# Shaping a minibinder against an Asgard thioredoxin family protein

We start with a helical minibinder of 79 residues, resting its third and fourth helices against its target, a thioredoxin family protein from the Asgard group.

Target: MVEKKLIQVVGKGCKKCEKQYEIAVKAVEESGKTDEYSVEHFTDITKFADLDVMLTPALRIDGKVVAEGRIIGVEKVKDLL

Starting binder: PEEEIRELLKKASKKVLKKVFKKLLRKVYPNEDIEEQVELFEDILDEDPEAGYKQLIKFAEKNGLMDELLKILKEALDD

The predicted pose of the binder on its target:
């Protein structure tokens, strides 16, 4: 495996951000793709515009914002992997 | 109008910038609670004003509100 695709949970580290992070981790595990995806928190608020994030919590998968301003569930995240 | 907007943003106080962003937020989200977004914007401005300018410009651009942003800024700074 040359490189993992990055999933970023973007936000200031709020409870909603923690929930979205847990959901993303679970989605990767249930998809059997833990070797393909890495999940991280991204909390540097000065960089949110550079990541195309306007609302938090936001979820970015492989460089694309797939949700912002709301939490999306495990099945929806799995559909995006 | 981005260059003109950026010059005006540099002249505006944090208080003015929050007011401007709140007006734009209400145009895009008229029936939602926007206070969390305004608070985040204030936090960005406190840490790095240039990042705040970028956030505001990008929000306006993404929602087709660049002309409205310019208008609101000019009105706010004429006082």
């Amino acid at each position: 495996m040359v490189e993992k695709k990055l999933i970023q949970v973007v936000g200031k580290g709020c409870k909603k951000c923690e929930k979205q992070y847990e959901i993303a981790v679970k989605a990767v595990e249930e998809s059997g793709k833990t070797d393909e995806y890495s999940v991280e928190h991204f909390t540097d608020i000065t960089k949110f515009a550079d990541l195309d994030v306007m609302l938090t919590p936001a979820l970015r998968i492989d460089g694309k914002v797939v949700a912002e301003g709301r939490i999306i569930g495990v099945e929806k995240v799995k559909d995006l992997l | 109008p981005e260059e003109e907007i950026r010059e005006l943003l540099k002249k505006a106080s944090k208080k003015v910038l929050k007011k401007v962003f709140k007006k734009l937020l209400r145009k895009v989200y008229p029936n939602e609670d926007i206070e969390e977004q305004v608070e985040l914007f204030e936090d960005i401005l406190d840490e790095d004003p240039e990042a705040g300018y970028k956030q505001l410009i990008k929000f306006a651009e993404k929602n087709g509100l660049m002309d409205e942003l310019l208008k609101i800024l000019k009105e706010a700074l004429d006082d």

On helix 3, binder Q37 lies against target L55, L40 covers target I45 and F48, and D43 forms a salt bridge with target K12. Helix 4 runs across target T46, A49 and M54, with its K54 and K62 pairing with target D50 and E68.

All structures and outcomes here come from computer prediction, and none has been confirmed by experiment. Each step applies a set of binder substitutions to the baseline, the best design so far, and they are carried forward only if the design improves.

## Step 1: D43E/Q55I/K58N

Binder D43 pairs with target K12, Q55 hydrogen-bonds to the target backbone at A49 and V53, and K58 lies across target A49 and M54. Is the D43E/Q55I/K58N variant predicted to bind more strongly than the baseline?

No, more weakly. E43 keeps the salt bridge, and I55 trades the hydrogen bonds for packing against target A49 and M54. The shorter N58 no longer reaches target A49, a plausible cost, though we cannot separate the three substitutions.

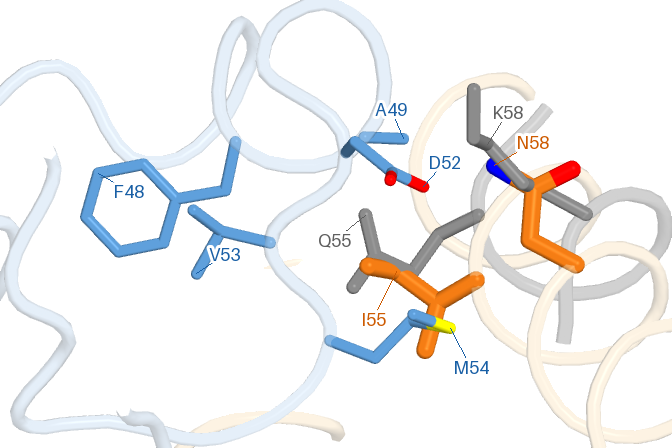
Q55I and K58N near target A49, V53 and M54, with old side chains in gray, new ones in orange and target residues in blue. Dashes in these pictures mark polar contacts in a single prediction; the description keeps to bonds found in a majority of the models.

## Step 2: D48T/K54V/K62R

Binder D48 touches target T46, K54 pairs with target D50, and K62 meets target D52, M54 and E68. Does D48T/K54V/K62R leave predicted binding unchanged?

No, it goes down. T48 still touches target T46, but V54 cannot form a salt bridge, and R62 keeps its polar contacts while coming off target M54. Either loss could account for the decline.

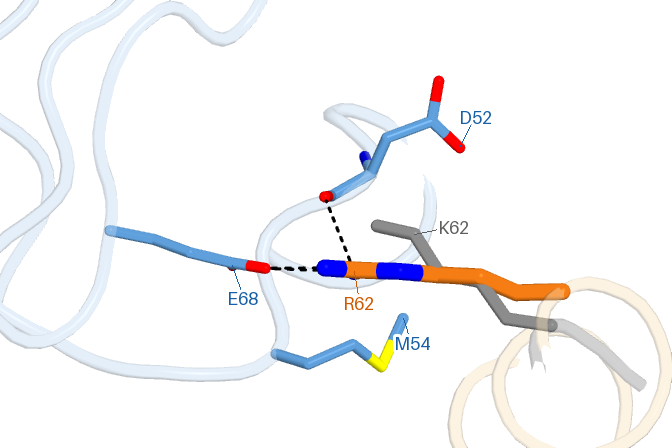
K62R beside target D52, M54 and E68.

## Step 3: Q37H/L40M/Q55V

Binder Q37 rests on target L55, L40 covers target I45 and F48, and Q55 bonds to the target backbone. In what direction, if any, would Q37H/L40M/Q55V move predicted binding?

Upward, and by a lot, so this becomes the baseline. H37 adds contact with target G69, and the long, flexible M40 reaches target K12 while keeping I45 and F48. V55 gives up the hydrogen bonds and settles on target M54, while binder F59 gains target L55. A better fit over this largely nonpolar surface is the likely reason, with the credit belonging to the set.

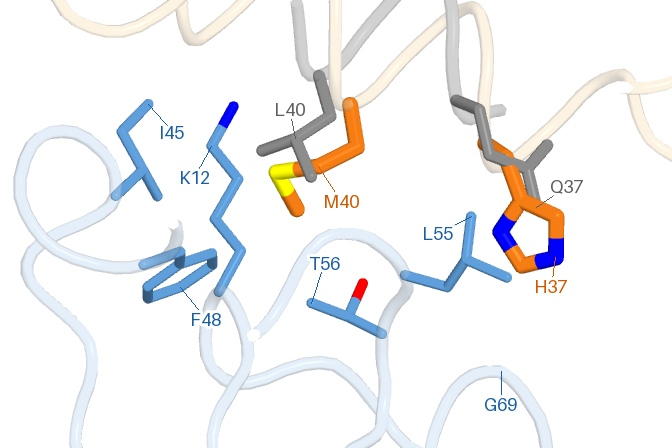
L40M and Q37H among target K12, I45, F48, L55 and G69.

## Step 4: P1S/K15R/F41L

Binder P1, K15 and F41 have no lasting contact with the target. Do we expect a worse binder after P1S/K15R/F41L?

No, it is predicted to bind about the same, and the baseline stays. The new residues also keep clear of the target, which probably explains why they matter so little.

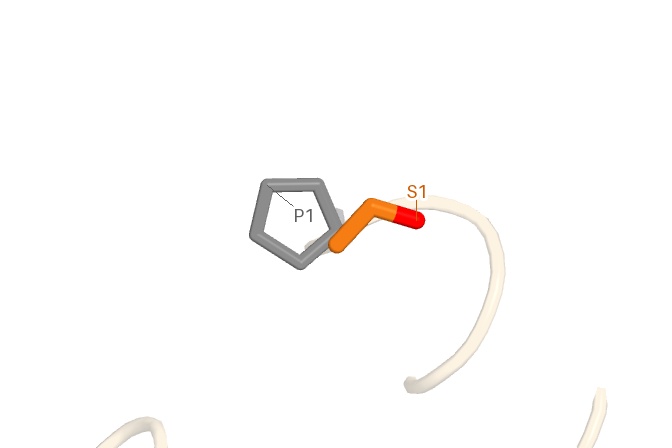
P1S, with no target residue near enough to show.

## Step 5: E36Q/H37S/K54Y

In the baseline, binder E36 pairs with target K16, H37 touches target L55 and G69, and K54 pairs with target D50. Suppose we swap in E36Q/H37S/K54Y. Would that be an upgrade for predicted binding?

No, a large downgrade. The variant cannot be placed reliably on the target, so we have no new contacts to read. Neutralizing two salt-bridge partners while shrinking a packing residue may simply remove too much.

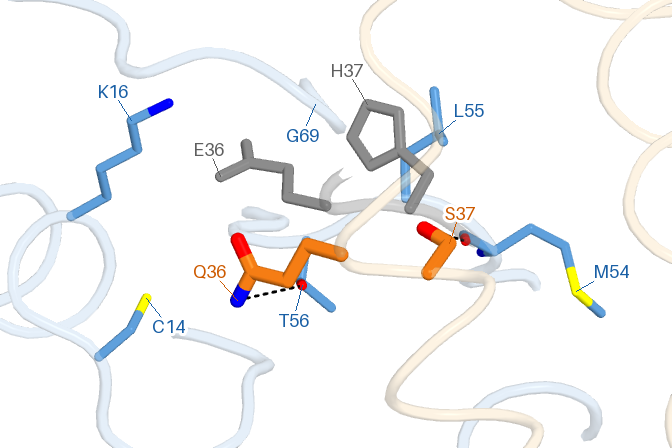
H37S and E36Q near target K16, L55 and G69.

## Step 6: F21R/E47T/K62H

Binder F21 grazes target M54 and L55, E47 touches target I45, and K62 lies on target M54 while pairing with E68. Does F21R/E47T/K62H leave modelled binding better or worse?

Much worse. R21 gains a hydrogen bond to the backbone of target M54 and T47 touches target T46, but H62 loses the salt bridge. Binder H37, M40 and V55 also lose packing, suggesting a broad disturbance that the new hydrogen bond cannot repay.

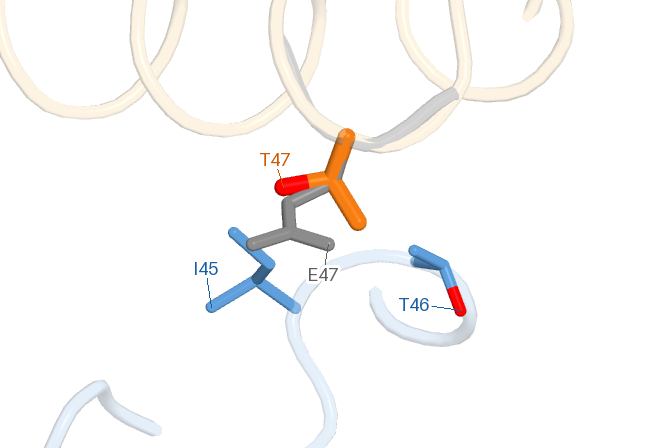
E47T beside target I45 and T46.

## Step 7: E7R/F21W/H37N

Binder E7 is away from the interface, F21 skims target M54 and L55, and H37 meets target L55 and G69. Is the E7R/F21W/H37N variant predicted to be a stronger binder than the baseline?

No, a far weaker one. R7 stays clear, and W21 only brushes target M54. N37 keeps target L55 and bonds to the backbone of M54, yet binder M40 loses target K12, V55 loses target M54, and K58 loses a salt bridge with target D52. Again, the damage seems to spread beyond the substituted positions.

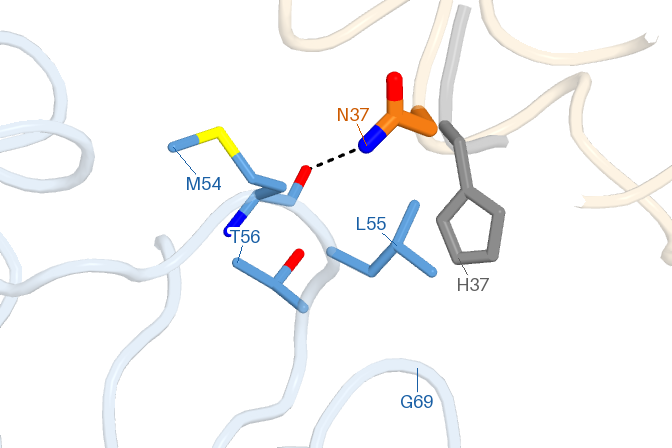
H37N near target M54, L55 and G69.

## Step 8: L25A/A51Q/K58L

Binder L25 lightly touches target L55, and A51 sits on target T46. K58 lies across target A49 and M54, bonds to the A49 backbone and pairs with target D52. Does L25A/A51Q/K58L leave computed binding unchanged?

No, it drops sharply, and no dependable bound arrangement emerges. Leucine can imitate lysine's hydrocarbon stem but lacks its charged tip, which may be the problem. Q51 could also crowd target T46, and A25 could loosen the binder's own packing.

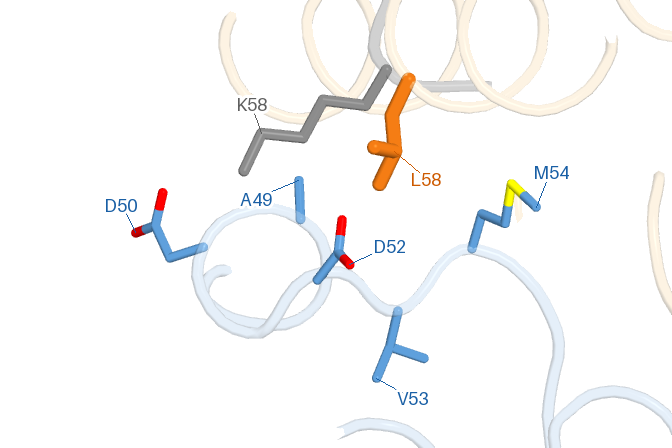
K58L beside target A49, D52 and M54.

## Step 9: E32R/K58E/K62E

Binder E32 sits in a loop off the interface, while K58 and K62 pair with target D52 and E68. Which way, if any, would E32R/K58E/K62E move predicted binding?

Steeply downward. The binder's position becomes uncertain, but chemistry offers a likely explanation: two acidic side chains would now face acidic target residues, turning attraction into repulsion.

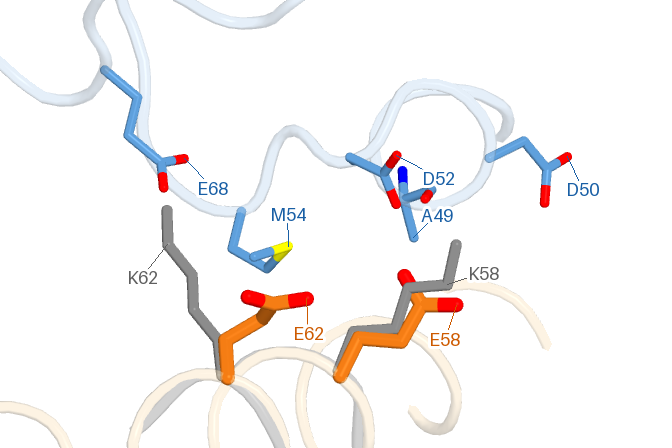
K58E and K62E overlaid on the baseline pose, near target D52, M54 and E68.

## Step 10: V28A/E36D/M40L

Binder V28 makes no lasting target contact, E36 pairs with target K16, and M40 spans target K12, I45 and F48. Should we expect a worse binder after V28A/E36D/M40L?

Yes, it is predicted to bind worse. D36 keeps the charge but, being one carbon shorter, hardly reaches target K16. L40 exchanges target K12 for T56, and binder H37 loses target G69. The missing salt bridge is a reasonable suspect.

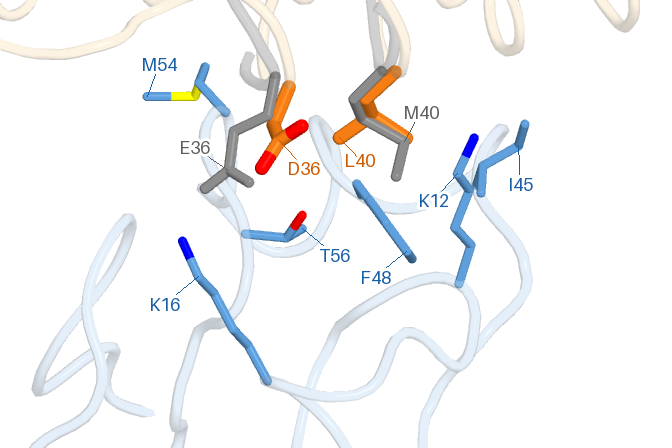
M40L and E36D near target K12, K16, I45, F48 and T56.

## Step 11: E32Q/E36L/D43E

Binder E32 is off the interface, while E36 and D43 pair with target K16 and K12. Suppose we introduce E32Q/E36L/D43E. Is that an upgrade for modelled binding?

No, a severe downgrade, with no trustworthy placement on the target. E43 can still pair with target K12, as step 1 shows, so suspicion falls more on the charge removed by E36L.

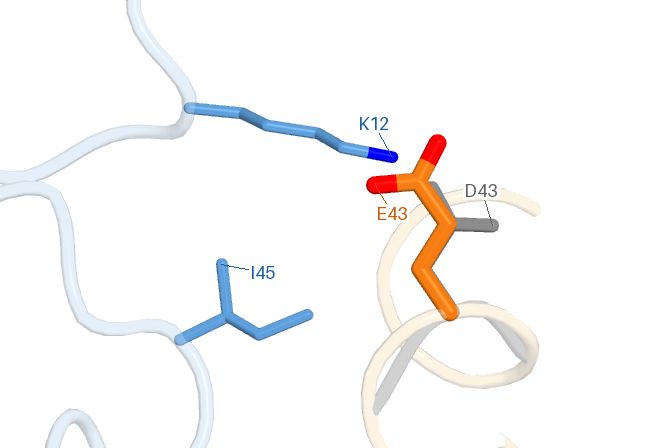
D43E overlaid on the baseline pose, beside target K12 and I45.

## Step 12: E7R/Y29M/M40L

Binder E7 has no target partner, Y29 rests on target L55, and M40 spans target K12, I45 and F48. Is predicted binding better or worse with E7R/Y29M/M40L?

Neither; it looks about equal, and the baseline stands. R7 stays clear, M29 only grazes target L55, and L40 again exchanges target K12 for T56. Leucine appears tolerable at binder position 40, which strengthens the case against E36D in step 10, although opposing effects could be cancelling here.

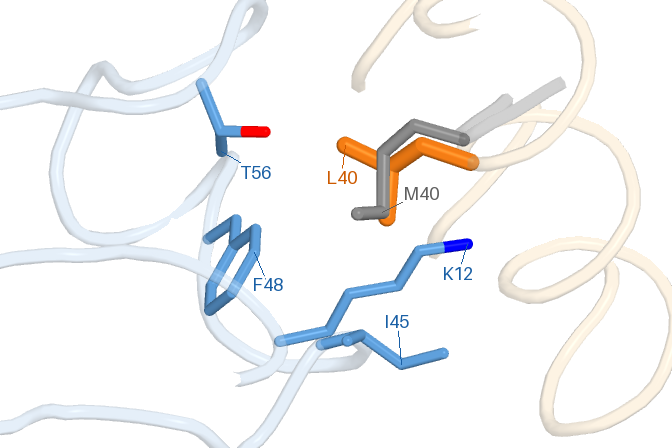
M40L among target K12, I45, F48 and T56.

## Step 13: E2K/Y29M/I34V

Of binder E2, Y29 and I34, only Y29 touches the target, at L55. Is the E2K/Y29M/I34V variant predicted to bind more strongly than the baseline?

Yes, and all three substitutions join the baseline. K2 and V34 make no lasting target contact, and M29 only brushes target L55, so the contacts do not explain the gain.

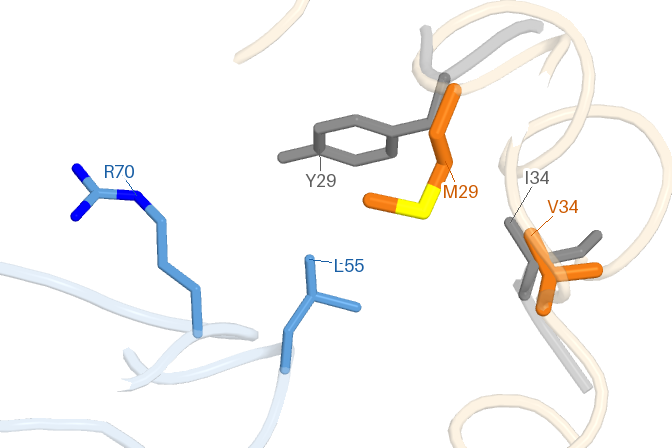
Y29M and I34V, with target L55 and R70.

## Step 14: M40I/I44L/D48N

Binder M40 covers target K12, I45 and F48, I44 sits on target I45, and D48 touches target T46. Does M40I/I44L/D48N leave predicted binding where it is?

No, it falls a long way. L44 touches target I45 and T46, and N48 keeps T46, but I40 loses methionine's contacts and merely skims target T56. Since leucine at position 40 keeps target I45 and F48, isoleucine's branching next to the backbone may be the poor fit.

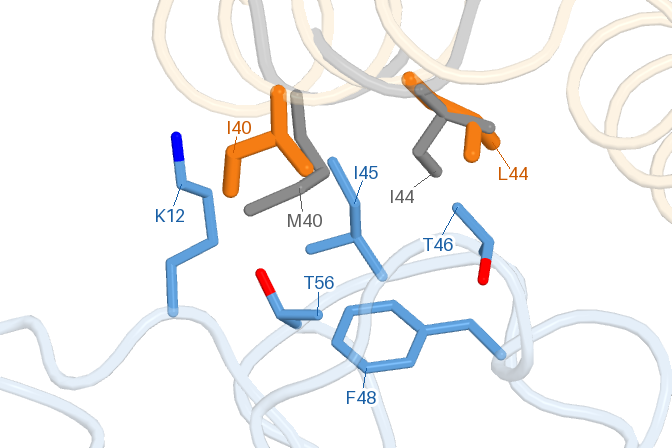
M40I and I44L near target I45, T46, F48 and T56.

## Step 15: E7R/V28A/D79Q

Binder E7, V28 and D79 all lack a lasting target contact. In what direction, if any, would E7R/V28A/D79Q move computed binding?

Upward, giving us a new baseline. The new residues stay off the target, but binder M29, next to A28, now rests on target L55. A small local adjustment might contribute, as might a less negative binder facing the target's acidic residues, but the contacts establish neither.

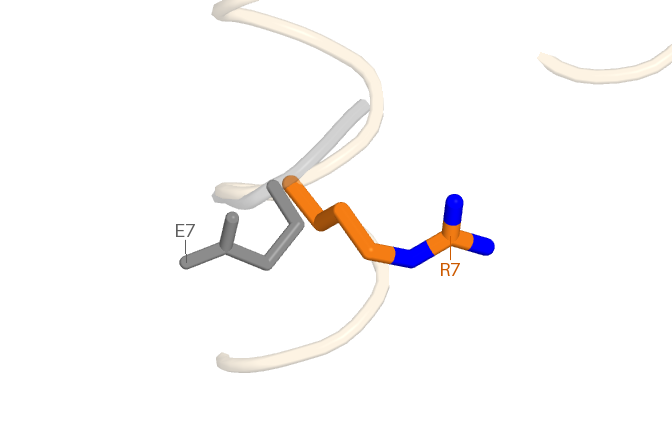
E7R, with no target residue close enough to appear.

## Step 16: H37T/I44V/D48Q

Binder H37, I44 and D48 rest on target L55, I45 and T46, respectively. Do we expect a worse binder after H37T/I44V/D48Q?

Yes, predicted binding is far worse, and the complex is too uncertain to read contacts from. Threonine and valine are smaller than the residues they replace, so helix 3 may lose its fit at two places at once.

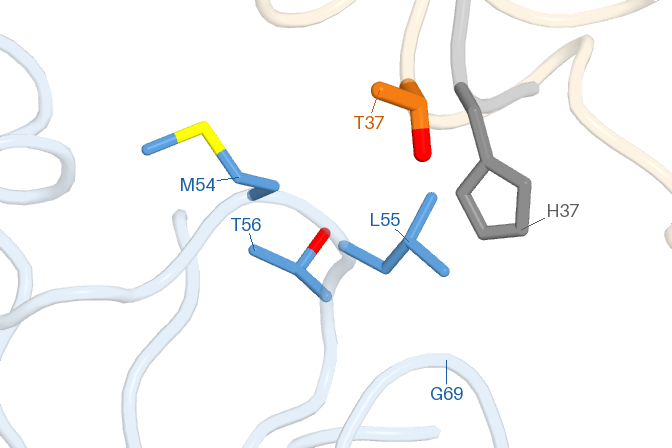
H37T near target M54, L55 and G69.

## What this target wants from a binder

The best design is the one from step 15, carrying E2K/E7R/V28A/Y29M/I34V/Q37H/L40M/Q55V/D79Q. It is predicted to bind far better than the starting design, and its interface is modelled with confidence.

Final binder: PKEEIRRLLKKASKKVLKKVFKKLLRKAMPNEDVEEHVEMFEDILDEDPEAGYKVLIKFAEKNGLMDELLKILKEALDQ

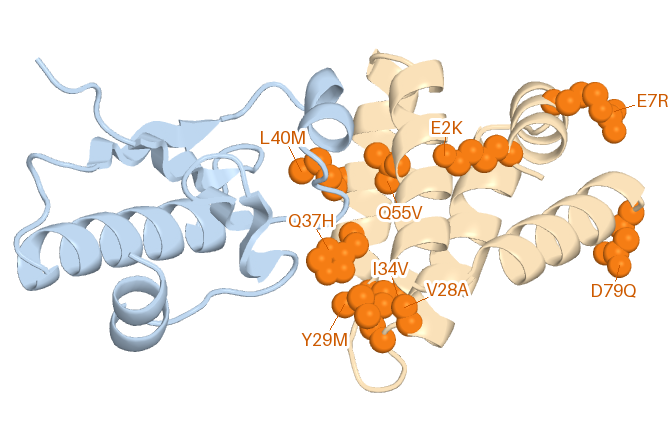
The final complex, with the target in pale blue, the binder in pale orange and side chains that differ from the start as orange spheres.

Because substitutions come in groups, our lessons about single positions are inferences. At the centre, the predictions favor close packing over target I45, F48, M54 and L55. The binder supplies H37, a flexible M40, and nonpolar I44, V55 and F59, with a small A51 against target T46. Leucine seems acceptable at position 40.

Around that centre, the predictions favor complementary charges with enough reach. Acidic binder E36 and D43 meet target K16 and K12, while binder K54, K58 and K62 meet target D50, D52 and E68. The last two lysines also lay their stems on target M54, so they supply packing as well as charge.

The predictions disfavor designs that remove or reverse those charges, shorten binder E36, shrink H37 or put isoleucine at position 40. They also suggest that a new backbone hydrogen bond is a poor trade when the surrounding packing and salt bridges give way.